User: What chemical problem does this site on the JAB domain-containing protein from Bacteroidota pose for a minibinder?

Target: MMVVKRDKYIIHVSDEILSILDKYKQKNYQNESGGIILGSVYEDNNIYLSKLSEPNASDKSSRYSFERDKKTAQMIVNSEFYKSDGKVIYLGEWHTHPESNPSPSFTDIKMIKKQYKNNKINEDFLILLVQGIEKLYIGIYNDNQLIDK

Starting binder: DEEETTVYVFRTKGGKLLLSMPDATKEEAKAVKKKVEELLKKKDYESLRNLTIKVNGKTIKVRFREAPKQ

The predicted pose of the binder on its target:
Amino acid sequence: MMVVKRDKYIIHVSDEILSILDKYKQKNYQNESGGIILGSVYEDNNIYLSKLSEPNASDKSSRYSFERDKKTAQMIVNSEFYKSDGKVIYLGEWHTHPESNPSPSFTDIKMIKKQYKNNKINEDFLILLVQGIEKLYIGIYNDNQLIDK
Amino acid sequence: DEEETTVYVFRTKGGKLLLSMPDATKEEAKAVKKKVEELLKKKDYESLRNLTIKVNGKTIKVRFREAPKQ
């Protein structure tokens, strides 16, 4: 379990998520991996990240980009939402970078901003995870700001 | 034509609507939420059981659920 604070939010990253991120760490020659983040929101801005979708054959990737398949993502979100009686919801996006200490690119920021504008329907934030070789970037996008400290 | 999707709408005990729509546009999400809210106000549970909404050429099948009482 990893716990970080970002402004008023307390983000809990499960050991399952950390294990999946470690599994997909990107070596220099590999394409990016990525997917969606699922979890639950509790009182006092406690966010529990519980599941990542893993790359699948319908996703599109390159060394510098990852685009998860929308139909597959919708099916995964539906399944977790149904199984949890609405407790587990879509909370954001994850992908990998080949550098040791990753920072989101301009494209990554545009992507999460666009997702936030479309998905400000359940919560007033979305989470961005970027897994590097040595470190994990954890950001929360809220009110037109990506908060990573 | 791949303009059909199925989504869930869950009503919490507090009356909040949660949507399983990771790739919705603002217009799609608003339309789903508005229609579900409208039908709930009318107590039209029959329509909620088989709700389909068309937005900008996309067909959205809505599966409505609510929290158990108590």

Model: The largely helical site mixes aromatic and aliphatic side chains with amides and positive charges. A binder has to cover the greasy parts while compensating any polar group it cuts off from water. All structures and binding outcomes here are computed, not measured.

User: Can you tell me whether Y8A/P68K improves the binder's affinity?

Model: No, predicted affinity drops sharply. Y8, on the binder's first strand, lies against target N78, F81 and Y82, while the loop residue P68 has no stable partner. The mutant cannot be placed reliably. Losing the aromatic ring is a plausible cause, though the swaps are not separated.

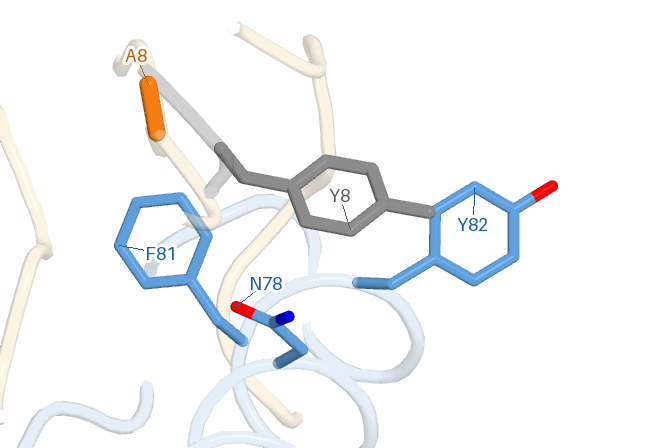
Y8A laid onto the earlier pose near N78, F81 and Y82, with the old side chain gray, the new one orange and target residues blue. Throughout, dashed lines are the polar contacts of just the one model drawn; the text follows the consensus of the predictions, so the two can differ.

User: Is V7A/A24L expected to increase affinity?

Model: No, a large decrease is expected. V7 on the first strand only grazes target Q74 and N78, and A24 in a loop only grazes N118. No dependable binding arrangement emerges, which such faint contacts do not explain.

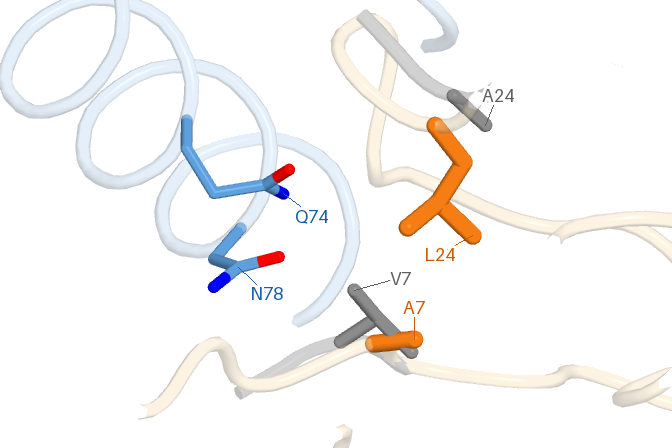
V7A/A24L laid onto the earlier pose, with target Q74 and N78.

User: Is M21F/A24Q worth pursuing for binding?

Model: No, it is predicted to bind far worse. Both loop positions are marginal contacts, M21 with target Q74 and N119, and A24 with N118. The mutant's placement is uncertain. Bulkier side chains might reshape the loop, but that is conjecture.

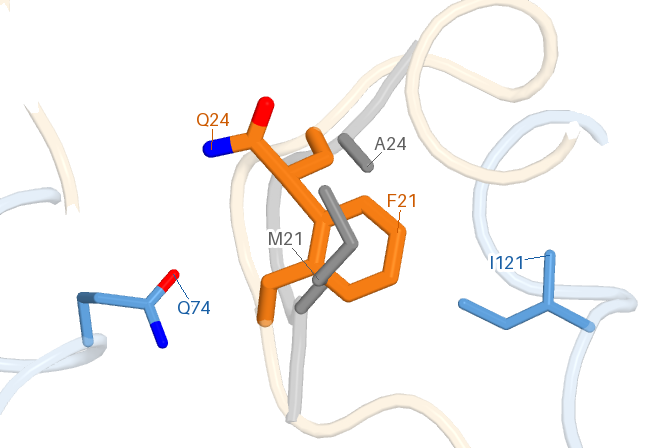
M21F/A24Q laid onto the earlier pose, with target Q74 and I121.

User: Does M21V/K33R improve affinity?

Model: No, computed affinity falls steeply, again without a trustworthy arrangement. Valine puts a branch beside the loop backbone, and K33, on the binder's first helix, only brushes target I121 to begin with. The contacts leave the loss unexplained.

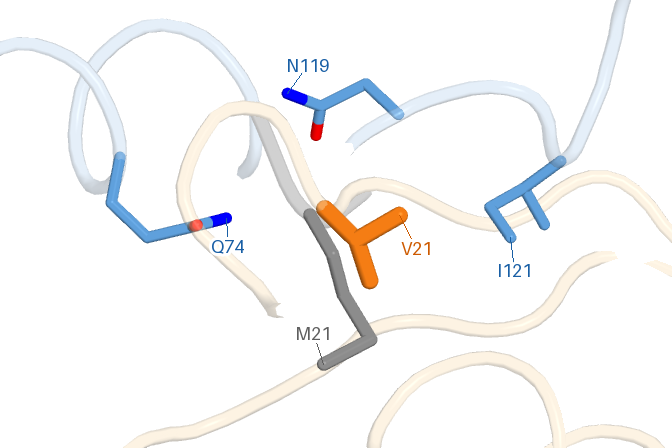
M21V with target Q74, N119 and I121.

User: Should I expect higher affinity from P22I/A29Y?

Model: Yes, a large increase is expected, and this mutant becomes the parent, the design that new swaps are made on and compared with. P22 in the binder's loop rests on target Q74, V77 and Y90. Isoleucine keeps these and also reaches I36 and A73, apparently filling a hydrophobic patch more fully. Its backbone hydrogen-bonds to Q74, replacing proline's bonds to Q115 and N119.

On the first helix, Y29 lies along target K120, whereas alanine met I121. Binder D23 gains a hydrogen bond to Q115, and binder K16 loses one to the N122 backbone. The two swaps share the credit.

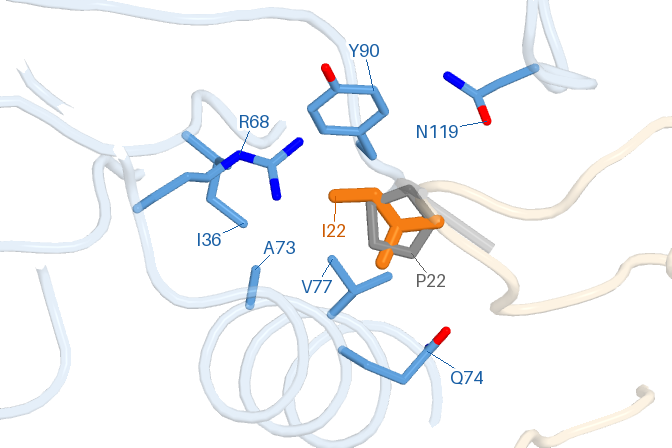
P22I with target I36, A73, Q74, V77 and Y90.

User: Is I22H/A24M worth pursuing?

Model: No, it binds far worse in the prediction. H22 adds a hydrogen bond to target R68 but loses I36, and its polar ring probably suits the greasy patch poorly. M24 preserves the parent's backbone hydrogen bond with target K120.

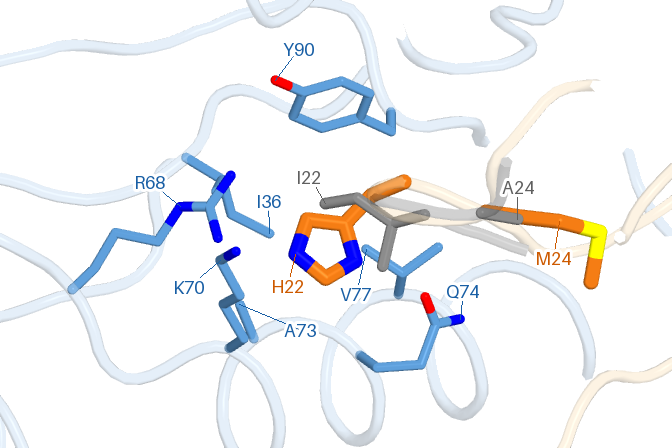
I22H/A24M with target I36, R68, V77 and Y90.

User: Can you tell me whether D23A/A24F improves affinity?

Model: No, modelled affinity drops sharply. Binder D23 forms a salt bridge with target R68 and a hydrogen bond with Q115, and alanine can supply neither. F24 leans on Q74 without the backbone bond to K120, and binder I22 slips off I36. The loop seems to shift, though either swap could be responsible.

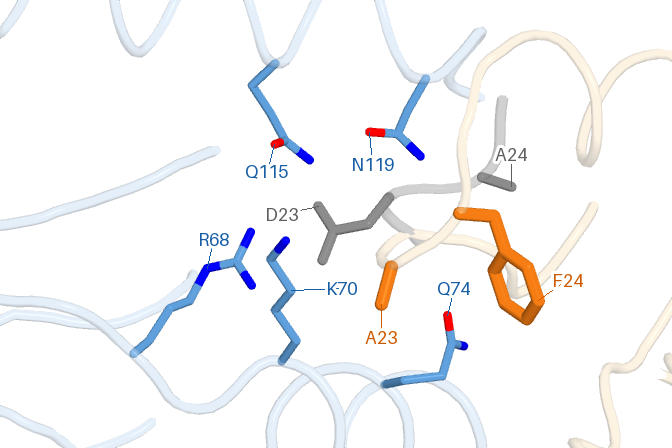
D23A/A24F with target R68, K70, Q74 and Q115.

User: Is I22F/Y29K expected to increase affinity?

Model: No, a large decrease is expected. F22 touches target R68 and misses I36, suggesting that a flat ring fits differently from a branched chain. K29 trades tyrosine's contact with K120 for I121 and a hydrogen bond to the N118 backbone, bringing positive charge toward a lysine-rich stretch.

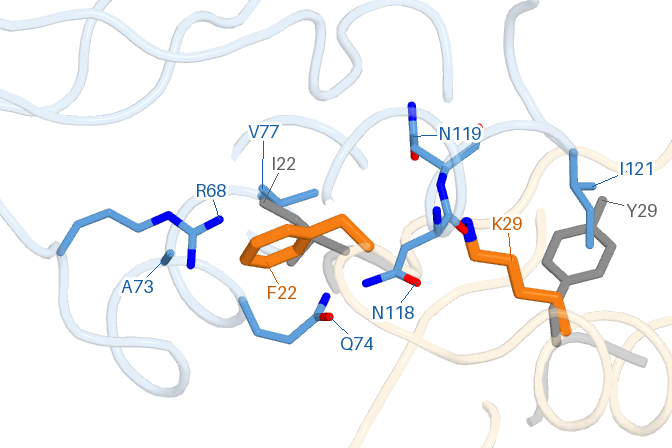
I22F/Y29K with target R68, V77, N118 and I121.

User: Is L19M/D23S worth pursuing for binding?

Model: No, predicted binding is much weaker. M19, on the second strand, keeps leucine's backbone bond to target N122. S23 is short and neutral, and loses the R68 salt bridge and the Q115 bond. Binder I22 also leaves I36. As with alanine, the missing carboxylate is the likelier cause.

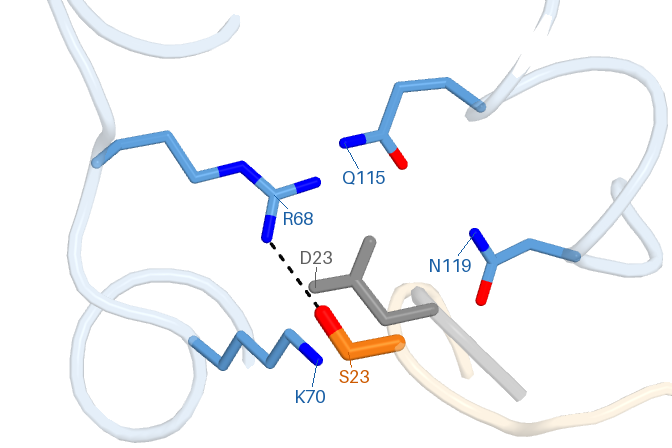
D23S with target R68, K70, Q115 and N119.

User: Does I22L/D23H improve affinity?

Model: No, computed affinity falls a long way. Leucine branches farther from the backbone than isoleucine, and it keeps most of the patch but loses target I36. H23 hydrogen-bonds to R68, yet offers no negative charge and loses aspartate's bond to Q115. Either change could contribute.

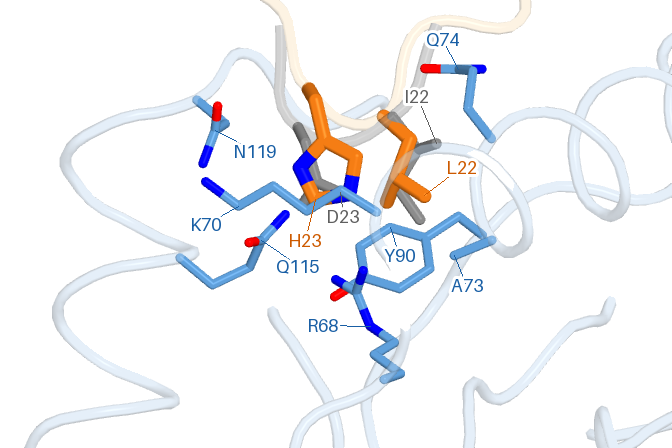
I22L/D23H with target R68, K70, Y90 and Q115.

User: Is an increase expected from Y8F/I22Y?

Model: No, the expected decrease is large. F8 retains tyrosine's contacts with target N78, F81 and Y82. Y22 keeps I36, spreads to K70 and hydrogen-bonds to R68, while binder D23 switches its salt bridge from R68 to K70. Reaching I36 is therefore not enough, and the large ring may disturb the neighboring charge pair.

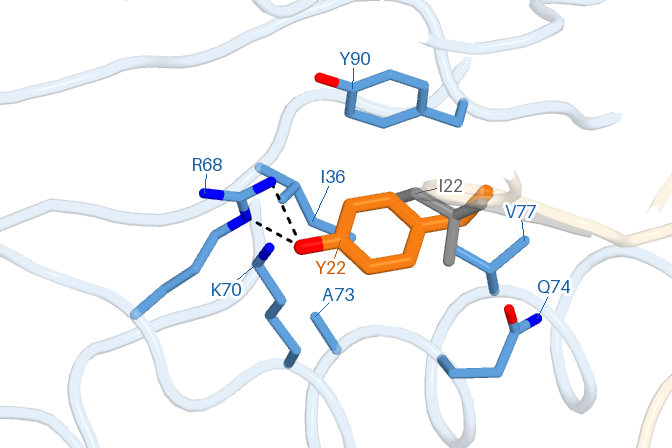
I22Y with target I36, R68, K70 and Y90.

User: Is F10H/Y29D worth pursuing?

Model: No, it is predicted to bind worse, though less drastically than the earlier losses. H10, on the first strand, keeps phenylalanine's contacts with target F81 and D85, adds G86 and hydrogen-bonds to the D85 backbone. D29 leaves K120 for I121. Both swaps replace a largely nonpolar ring with something more polar, which may cost more than the new bond returns.

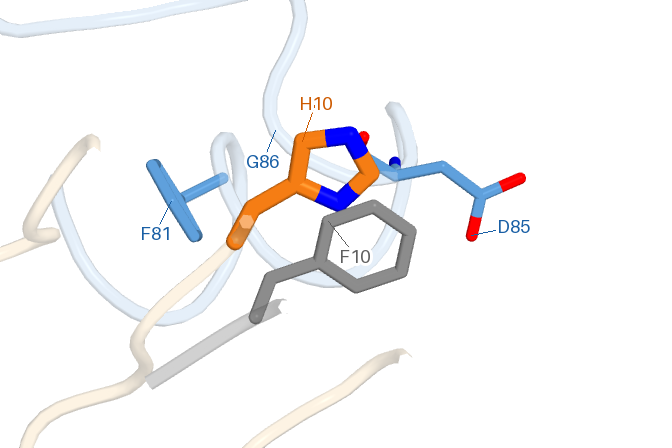
F10H with target F81, D85 and G86.

User: Can you tell me whether I22Q/R65Q improves affinity?

Model: No, predicted affinity drops steeply. Q22 hydrogen-bonds to target R68 but gives up I36 and Y90, and binder D23 loses Q115. On the fourth strand, R65 lies against target Y82, bonds to its backbone and forms a salt bridge with D85, whereas glutamine merely skims Y82. Two separate parts of the interface lose contacts together.

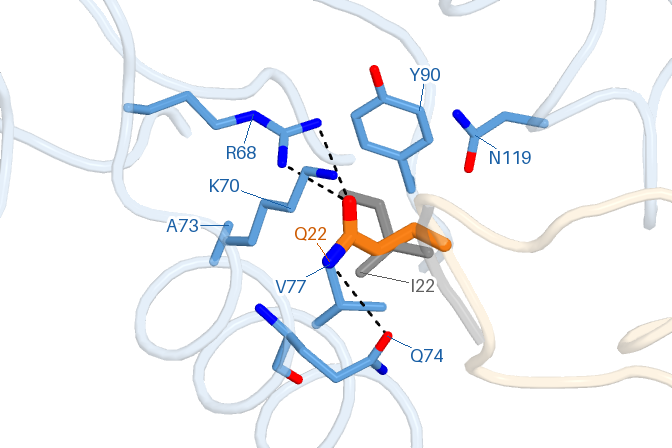
I22Q with target R68, A73, V77 and Y90.

User: Is V7S/K26Q expected to increase affinity?

Model: No, a large decrease is expected. S7 stays peripheral, although serine generally supports a strand less well than valine. Q26, on the first helix, keeps lysine's bond to the target K117 backbone but loses contact with K120. Binder I22 leaves I36, and binder K58 comes near the like charge of target K70. These scattered changes suggest a shifted fit.

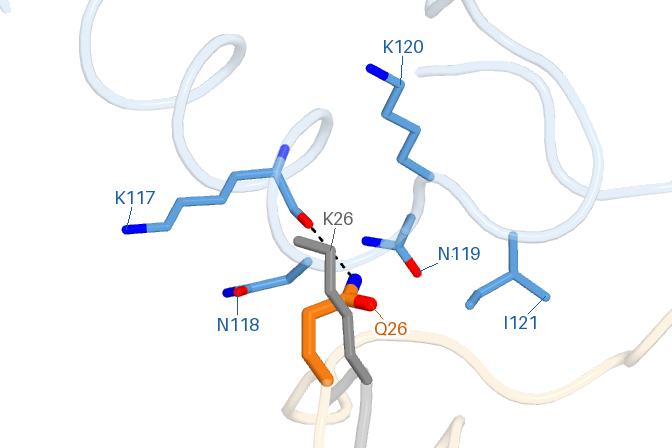
K26Q with target K117, N118, N119 and K120.

User: Is S20M/A24L worth pursuing for binding?

Model: No, it is predicted to bind far worse, with no reliable placement. Binder S20, in the loop, sits against target F81, hydrogen-bonds to N78 and holds Q74 through its backbone. Methionine lacks the hydroxyl and may be too long here. The fate of position 24's bond to K120 cannot be read.

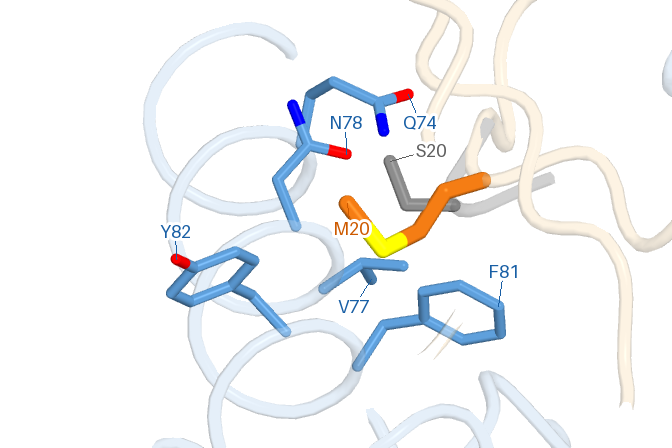
S20M with target Q74, V77, N78 and F81.

User: Does M21E/Y29L improve affinity?

Model: No, modelled affinity drops sharply. Where methionine only brushes target Q74, E21 forms a salt bridge with K120 and hydrogen bonds with I121 and N122. However, L29 leaves K120 for I121, binder I22 loses its backbone bond to Q74, and D23 loses Q115. The new bonds may not repay burying a charge and rearranging the loop.

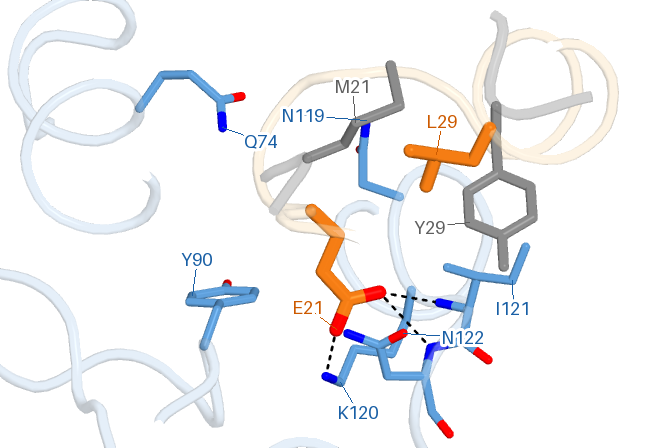
M21E/Y29L with target Q74, K120, I121 and N122.

User: Should I expect an increase from S20M/D23A?

Model: No, a large decrease is expected. This removes both the hydroxyl facing target N78 and the carboxylate facing R68 and Q115, and no credible arrangement is found. Both S20M mutants behave this way, which casts suspicion on methionine without isolating it.

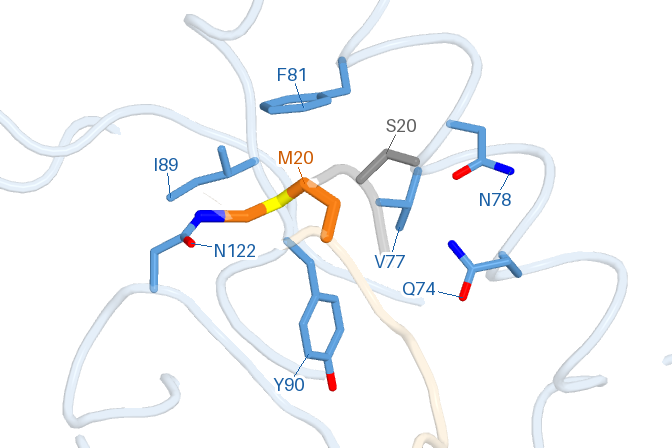
S20M with target Q74, N78, F81 and Y90.

User: Is A24F/R63K worth pursuing?

Model: Yes, it is predicted to bind better, and it becomes the parent. F24 keeps the backbone bond with target K120, and position 63 on the fourth strand has no stable target contact as either residue. The contacts do not explain the gain, and neither swap is isolated. Since A24F accompanies a large loss when paired with D23A, the ring may be tolerated only while D23 holds the loop.

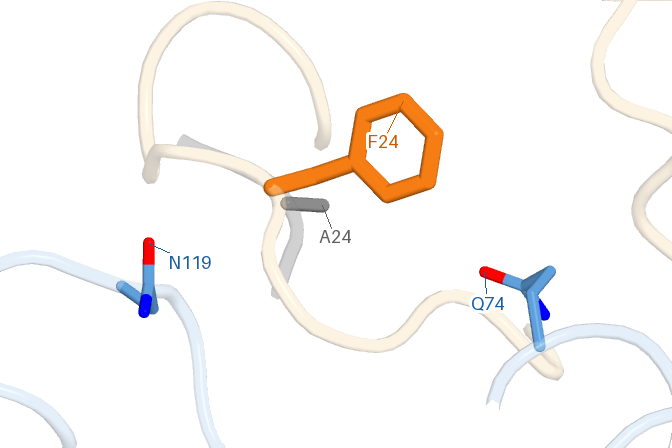
A24F with target Q74 and N119.

User: Which design is best overall?

Model: The one carrying P22I/A24F/A29Y/R63K. It is predicted to bind far better than the start, and its interface is modelled with confidence.

Final binder: DEEETTVYVFRTKGGKLLLSMIDFTKEEYKAVKKKVEELLKKKDYESLRNLTIKVNGKTIKVKFREAPKQ

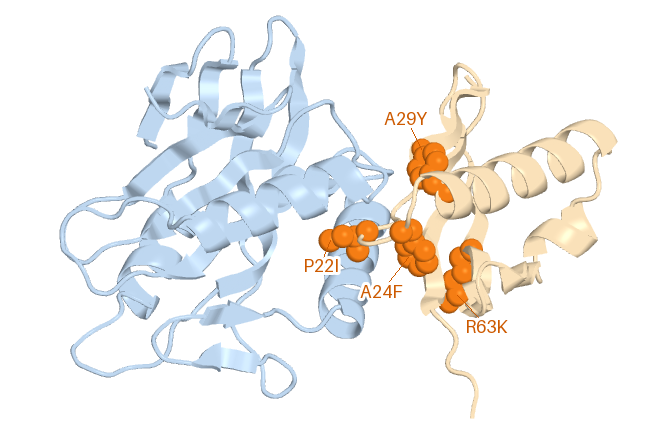
The final complex, with the target pale blue, the binder pale orange and side chains that differ from the start as orange spheres.

User: What does this target want from a binder?

Model: Every mutant carries two swaps, so preferences at single positions are inferences. The predictions favor a loop with a small hydroxyl at 20 for target N78, isoleucine at 22 for the patch of I36, A73, V77 and Y90, and aspartate at 23 for R68 and Q115. Backbone bonds to target Q74 and K120 frame this loop, which does best with methionine at 21 and accepts phenylalanine at 24.

Around target F81 and Y82, the favored design keeps aromatic rings at binder positions 8 and 10, leucine at 18, and arginine at 65, which also pairs with D85. Binder K26 and Y29 lie along target K120, and binder E3 pairs with K71.

The predictions argue against polar or aromatic residues, or even leucine, at 22, as well as against losing the charge at 23 or 65, enlarging 20, or removing the ring at 8 or 29. They also discourage adding hydrogen bonds at the expense of the loop's existing fit.